Side-chain replacements in a minibinder against a Collinsella DUF1499 protein

The target was a DUF1499 domain-containing protein from Collinsella, possibly a single domain of it. The site comprised an exposed strand, an adjacent helix and nearby loops.

Target sequence: MGFADQQLQLQVPYSPDDTFNALKAAMEKLPKVKVDSASPTTRTVAAEIGMSLWSWGENISISVVPVEGGSGVTVKSSSKVRANVLNGGKNAKNIAKIVDALSKELERYPQVSQTIETLADSG

Starting binder, 66 residues: SRSIFFLLRDSDGGWALARFKSKGSFQLLAKSDDKEDSANPRIIESDDGKTVRIEFANSSYEVKLN

The two are predicted to dock like this:
Amino acid sequence: MGFADQQLQLQVPYSPDDTFNALKAAMEKLPKVKVDSASPTTRTVAAEIGMSLWSWGENISISVVPVEGGSGVTVKSSSKVRANVLNGGKNAKNIAKIVDALSKELERYPQVSQTIETLADSG
Amino acid sequence: SRSIFFLLRDSDGGWALARFKSKGSFQLLAKSDDKEDSANPRIIESDDGKTVRIEFANSSYEVKLN
Repeated sequence: MGFADQQLQLQVPYSPDDTFNALKAAMEKLPKVKVDSASPTTRTVAAEIGMSLWSWGENISISVVPVEGGSGVTVKSSSKVRANVLNGGKNAKNIAKIVDALSKELERYPQVSQTIETLADSG
Repeated sequence: SRSIFFLLRDSDGGWALARFKSKGSFQLLAKSDDKEDSANPRIIESDDGKTVRIEFANSSYEVKLN
């Protein structure tokens, strides 16, 4: 085995449209990232990354879906590169940069209310 | 306000859960070598903010937030 696949999955307490807009803006501000397309209808972003820093390949696809209490964000790579997973801490730093950029863009939007449909017995 | 959570998944090696903190930092909450195969697990923060539950397709985990 010379390769490993990783996915970034986030859950954020923001609406899917606000999350998509924040994500697009964050990706446009990250160094070595080129946004190729962004579809507000499907809430997807396709981008290219200069990969000296990331093992997920040169092309990524990011999707935003509604989930209970907000939005789910999934980052998938469309290609594999040789990666040495013995340096797992570097992936955590790269992920923190993405989440930090997204979090800063999300500050412009309100958090959505959490509806808890199965708490009748609790309260 | 509720937290932002992220879940790093490795199809070969398991998962890690973190909570985003303000000012661009994050707190690693849990790691597991158990491989999970749910595309969008549910991440549910308790009303009192003291726990978070992750529900995968066939398993769930509860993690303290303090």

All structures and binding effects described here are computational predictions, which experiments would have to confirm.

Initially, the binder's first strand paired with the target strand through backbone hydrogen bonds at target Gln7, Gln9 and Gln11, while binder Phe6, Phe20 and Phe26 met the helix. Each design was built from and compared with the incumbent, the best design up to that point.

1. With I4T, F5I, D10K and S38A, the modelled interface deteriorated. No reliable binding arrangement emerged. Binder Ile4 had rested against target Val12, and Phe5 had paired with the backbone of target Gln11; the other two positions made little contact. Losing hydrophobic surface at position 4 may have mattered, but no replacement was isolated.

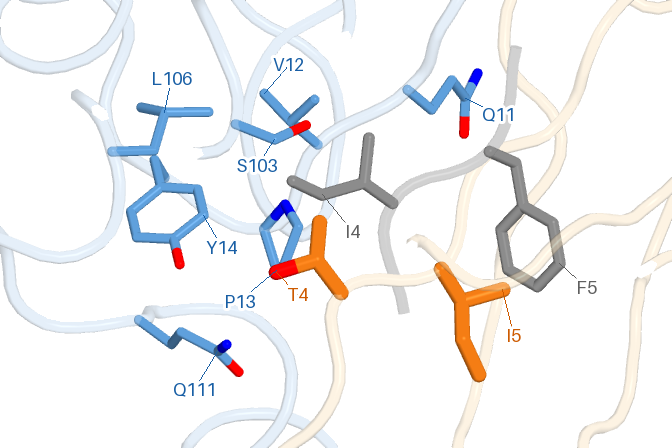
I4T and F5I near target Gln11, Val12 and Leu106, with old side chains gray, new ones orange and target residues blue. Throughout, dashed lines are the polar contacts of just the one model drawn; the description keeps to bonds found in a majority of the models.

2. S3D, F6Q, P41R and E45R made the modelled interface deteriorate sharply. The binder could not be placed with confidence. Its Phe6 had contacted target Leu8, Leu10, Ile95 and Val99, a hydrophobic patch probably ill suited to glutamine's polar amide. Binder Pro41, which had met target Gln9 and Gln11, was lost too, so the cause remained uncertain.

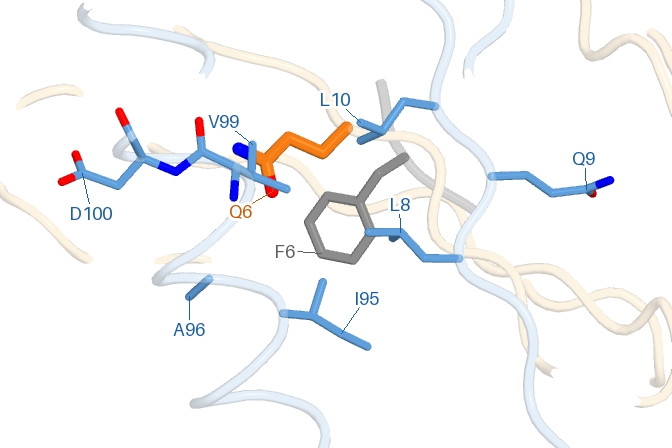
F6Q, superimposed on the earlier pose, near target Leu8, Leu10, Ile95 and Val99.

3. The modelled interface deteriorated with R2M alone. Binder Arg2, in the N-terminal loop, had lain against target Pro13 and hydrogen-bonded to Gln114 and the backbones of Gly69 and Val112. Methionine is long but lacks arginine's hydrogen-bond donors, which may explain why its placement became uncertain.

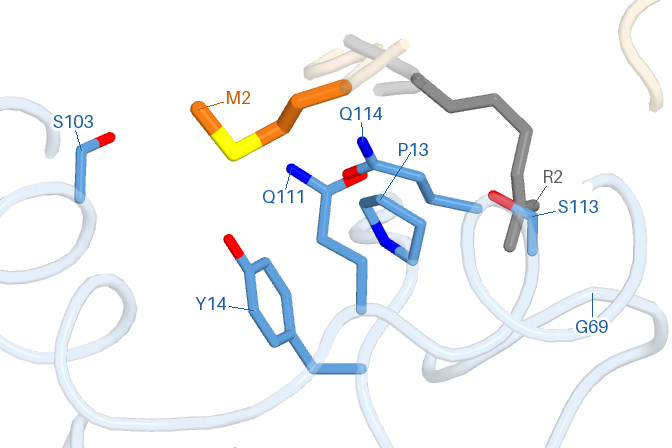
R2M near target Pro13, Gly69, Gln111 and Gln114.

4. F6A improved the modelled interface greatly and became the incumbent. In the first strand, alanine only grazed target Leu8, Gln9 and Leu10, giving up phenylalanine's hydrophobic contacts. Although some other contacts also lapsed, binder Ile4 reached target Ser103, Phe26 reached Val99, and Asp47 hydrogen-bonded to Gln114. The ring had probably been too bulky, and removing it may have let the binder settle against the helix.

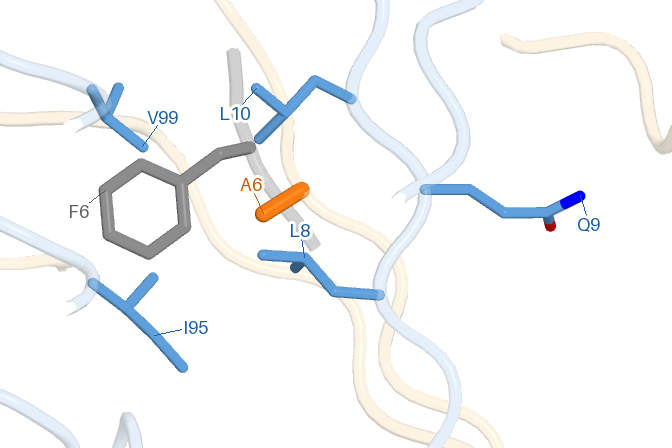
F6A near target Leu8, Leu10, Ile95 and Val99.

5. A39P with V63I left the modelled interface essentially unchanged, and neither was kept. Binder loop position 39 brushed target Gln9 before and after, and position 63 had no persistent contact, consistent with both being peripheral.

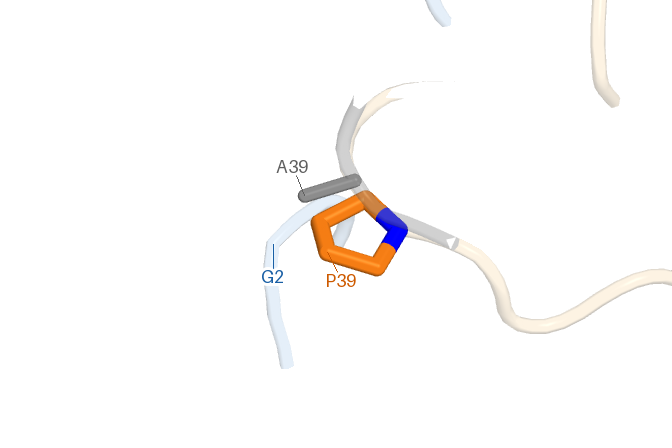
A39P with target Gly2.

6. After R9Q, the modelled interface deteriorated. Binder position 9 retained its backbone bond with target Gln7, so the local contacts did not explain the result. Elsewhere, binder Ser38 gained a bond to Gln7, but Leu8 lost contact with target Leu8, and Glu45 and Asp47 lost bonds to target Gln114.

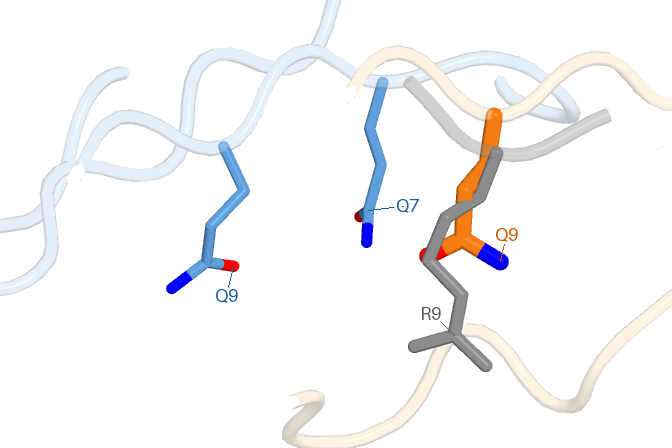
R9Q near target Gln7 and Gln9.

7. A large deterioration of the modelled interface followed I4H with I43M. No dependable complex was predicted. Binder Ile4 had sat against target Val12 and Ser103, and Ile43, in the fourth strand, against Gln11. Histidine, like threonine earlier, may have been too polar beside Val12, though neither was tested alone.

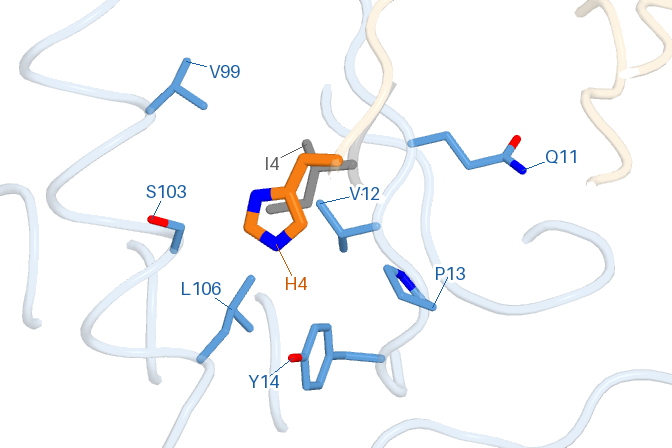
I4H, superimposed on the earlier pose, near target Val12, Ser103 and Leu106.

8. D10F, S11P, F20Y and G24R together improved the modelled interface, and all four entered the incumbent. In the binder's second strand, Tyr20 kept phenylalanine's contacts with target Val99 and Asp100, reached Ser103 and added a hydrogen bond to Asp100. Loop residue Arg24 extended across target Ala96, Lys97 and Asp100, where glycine had hardly reached, despite sharing Lys97's positive charge. Binder Phe10 and Pro11 made no lasting contact. Fuller coverage of the helix was a plausible reason, but credit could not be divided.

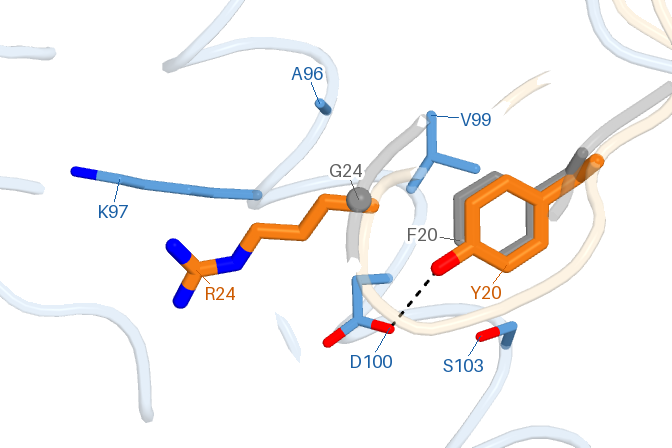
F20Y and G24R near target Ala96, Lys97, Val99, Asp100 and Ser103.

9. With Y20Q, the modelled interface deteriorated markedly. Binder Gln20 only skimmed target Ser103, losing tyrosine's contact with Val99 and its bond to Asp100. New contacts along the target strand did not compensate. Since glutamine can also donate hydrogen bonds, the ring's shape and reach probably mattered.

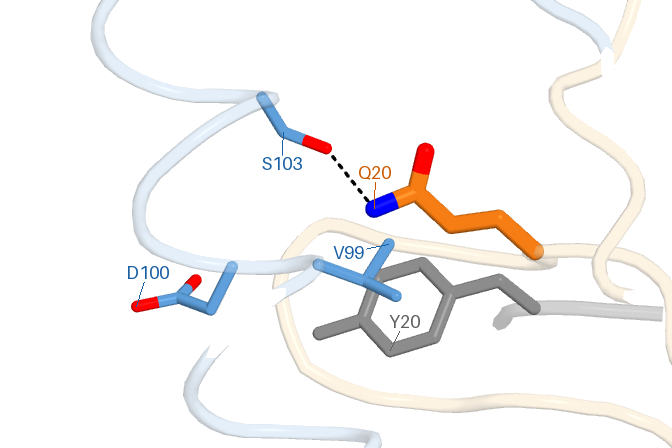
Y20Q near target Val99, Asp100 and Ser103.

10. Combining F5L, L8T, Y20I and L28Y caused the modelled interface to deteriorate severely. Binder Leu5 preserved strand pairing, and position 28 stayed clear of the target. However, the shorter, polar Thr8 gave up leucine's close contacts with target Leu8, Val85 and Leu86, while Ile20 retained only Val99. The salt bridge from binder Arg42 to target Glu68 also disappeared. Any of these losses could have contributed.

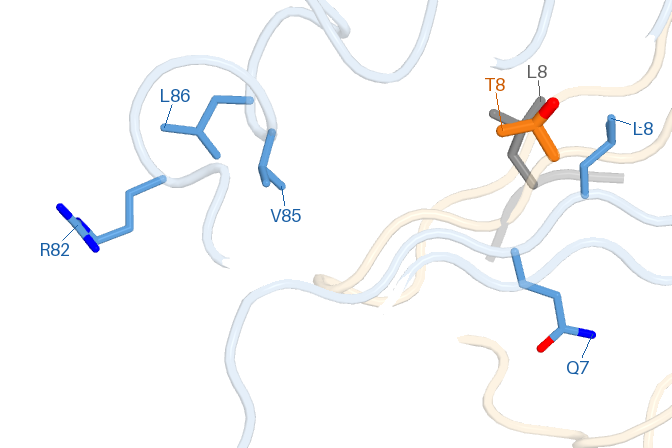
L8T near target Leu8, Val85 and Leu86.

11. The modelled interface deteriorated steeply under R2F, R9Q, P11N and E45L. The binder's position became uncertain. Of the four original residues, only Arg2 had been closely engaged, and phenylalanine could not reproduce its bonds to the backbones of target Gly69 and Val112. This echoed R2M, although R9Q had also been unfavorable alone.

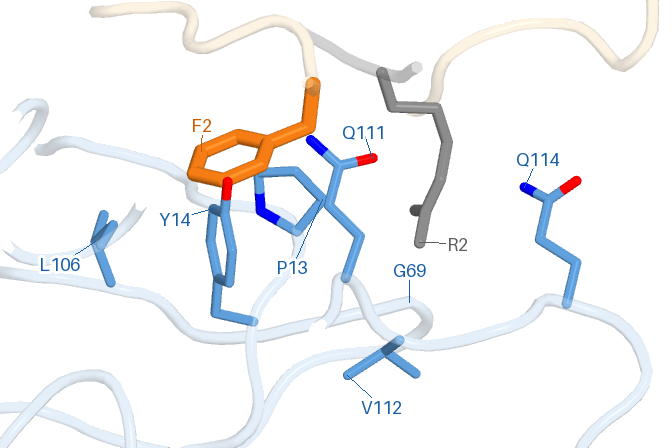
R2F, superimposed on the earlier pose, near target Pro13, Gly69 and Val112.

12. F26W with R42K led the modelled interface to deteriorate. In the binder's third strand, the larger Trp26 kept target Val99 but exchanged Ala96 for Val85. Lys42, though still positive, lost arginine's salt bridge with target Glu68, perhaps through its shorter reach. The two effects were not separated.

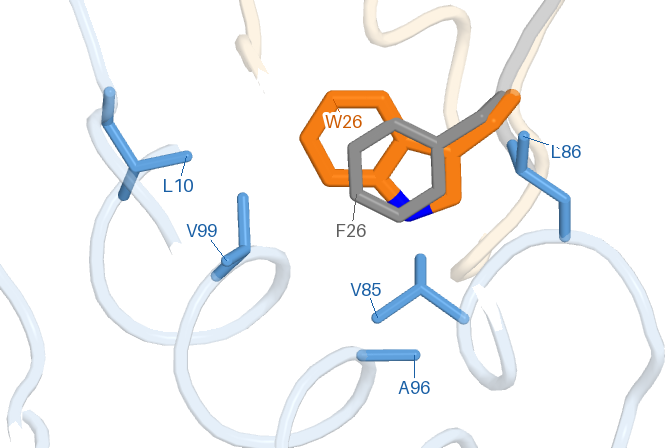
F26W near target Val85, Ala96 and Val99.

13. When A6L, R9Y, P11M and D47N were introduced, the modelled interface deteriorated. Binder Leu6 pressed against target Leu8, Leu10 and Val85, more contact than alanine had made, and Tyr9 formed a backbone bond with target Gln7. Met11 and Asn47 contributed little contact. Renewed crowding at position 6 would fit the F6A result, but the loss of Arg9 could also have been responsible.

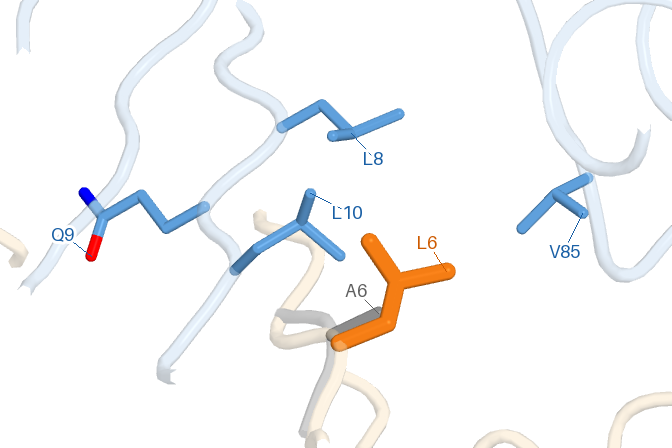
A6L near target Leu8, Leu10 and Val85.

14. The modelled interface improved with A16E and A39P, which were carried forward. Binder position 16, in the second strand, still only brushed target Leu86, and Pro39 had no consistent contact, so direct interactions offered no explanation. Elsewhere, binder Leu8 and Pro11 reached target Gln6, and Arg9 hydrogen-bonded to Gln7, while Ile43 lost its backbone bond to Gln11. A39P had appeared earlier without benefit, hinting at a role for Glu16, but in a different background.

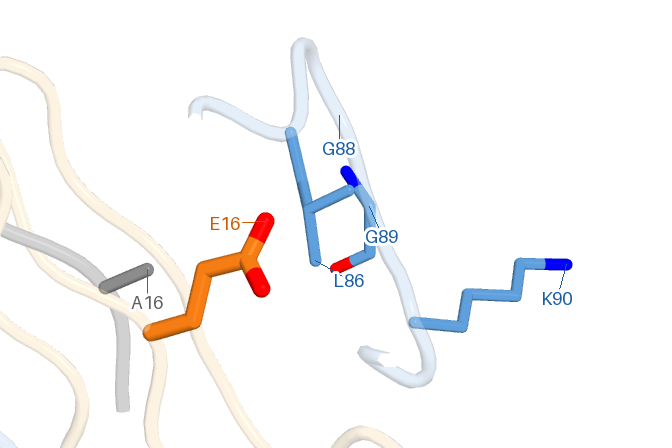
A16E near target Leu86, Gly88, Gly89 and Lys90.

15. L7I, F26L, R42Y and E45R produced a large deterioration of the modelled interface. The binder shifted, although its Ile7 still paired with target Gln9. Leu26 kept target Ile95 and Ala96 but traded Val99 for Val85, and uncharged Tyr42 could not maintain the salt bridge to target Glu68. Arg45 remained marginal. As in design 12, altering positions 26 and 42 together left their roles unresolved.

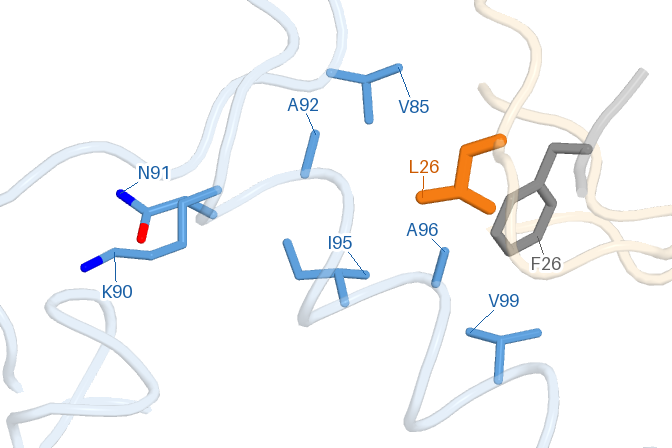
F26L near target Val85, Ile95, Ala96 and Val99.

16. With L8R, S25D, P41S and E45R, the modelled interface deteriorated strongly. Binder Arg8 kept target Ile95 and bonded to the Gly88 backbone, but lost leucine's contacts with target Gln6 and Leu8. Binder Ser41 and Arg45 bonded to target Gln9 and Gln11, respectively, while Asp25 stayed clear. The binder shifted, and its Arg2 lost contacts with target Pro13, Gly69 and Gln111. The new hydrogen bonds apparently did not offset these losses.

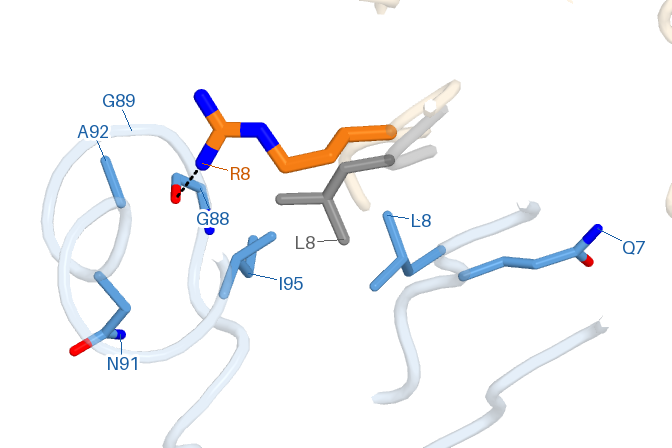
L8R near target Leu8, Gly88 and Ile95.

Design 14 was the best overall, carrying F6A, D10F, S11P, A16E, F20Y, G24R and A39P. Its modelled interface was confidently predicted and greatly improved over the start.

Final binder: SRSIFALLRFPDGGWELARYKSKRSFQLLAKSDDKEDSPNPRIIESDDGKTVRIEFANSSYEVKLN

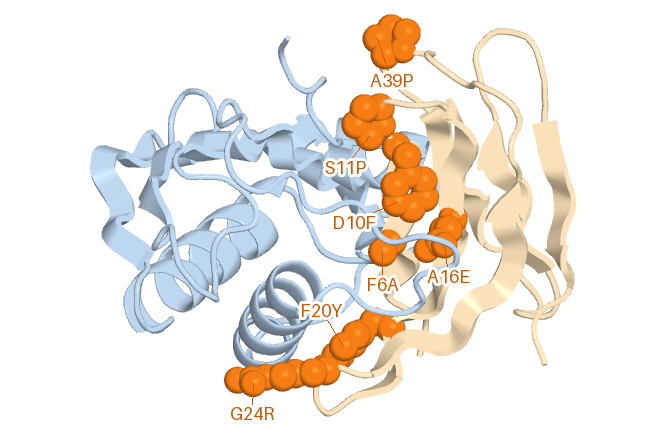
The final complex, with the target pale blue, the binder pale orange and side chains differing from the start as orange spheres.

Against this target, the predictions favored a binder strand whose positions 5, 7 and 9 paired with target Gln11, Gln9 and Gln7. Single replacements supported a small side chain at binder position 6, arginine at 2 to bond with the target's loops, arginine over glutamine at 9, and tyrosine at 20 to cover target Val99 and bond to Asp100. Less directly, combined replacements favored aliphatic residues at binder positions 4 and 8, phenylalanine at 26 and arginine at 24 along the helix, and arginine at 42 opposite target Glu68. The predictions argued against bulk at position 6, polar residues on the hydrophobic patches, and sacrificing Arg2 or the ring at position 20, even when new contacts appeared elsewhere.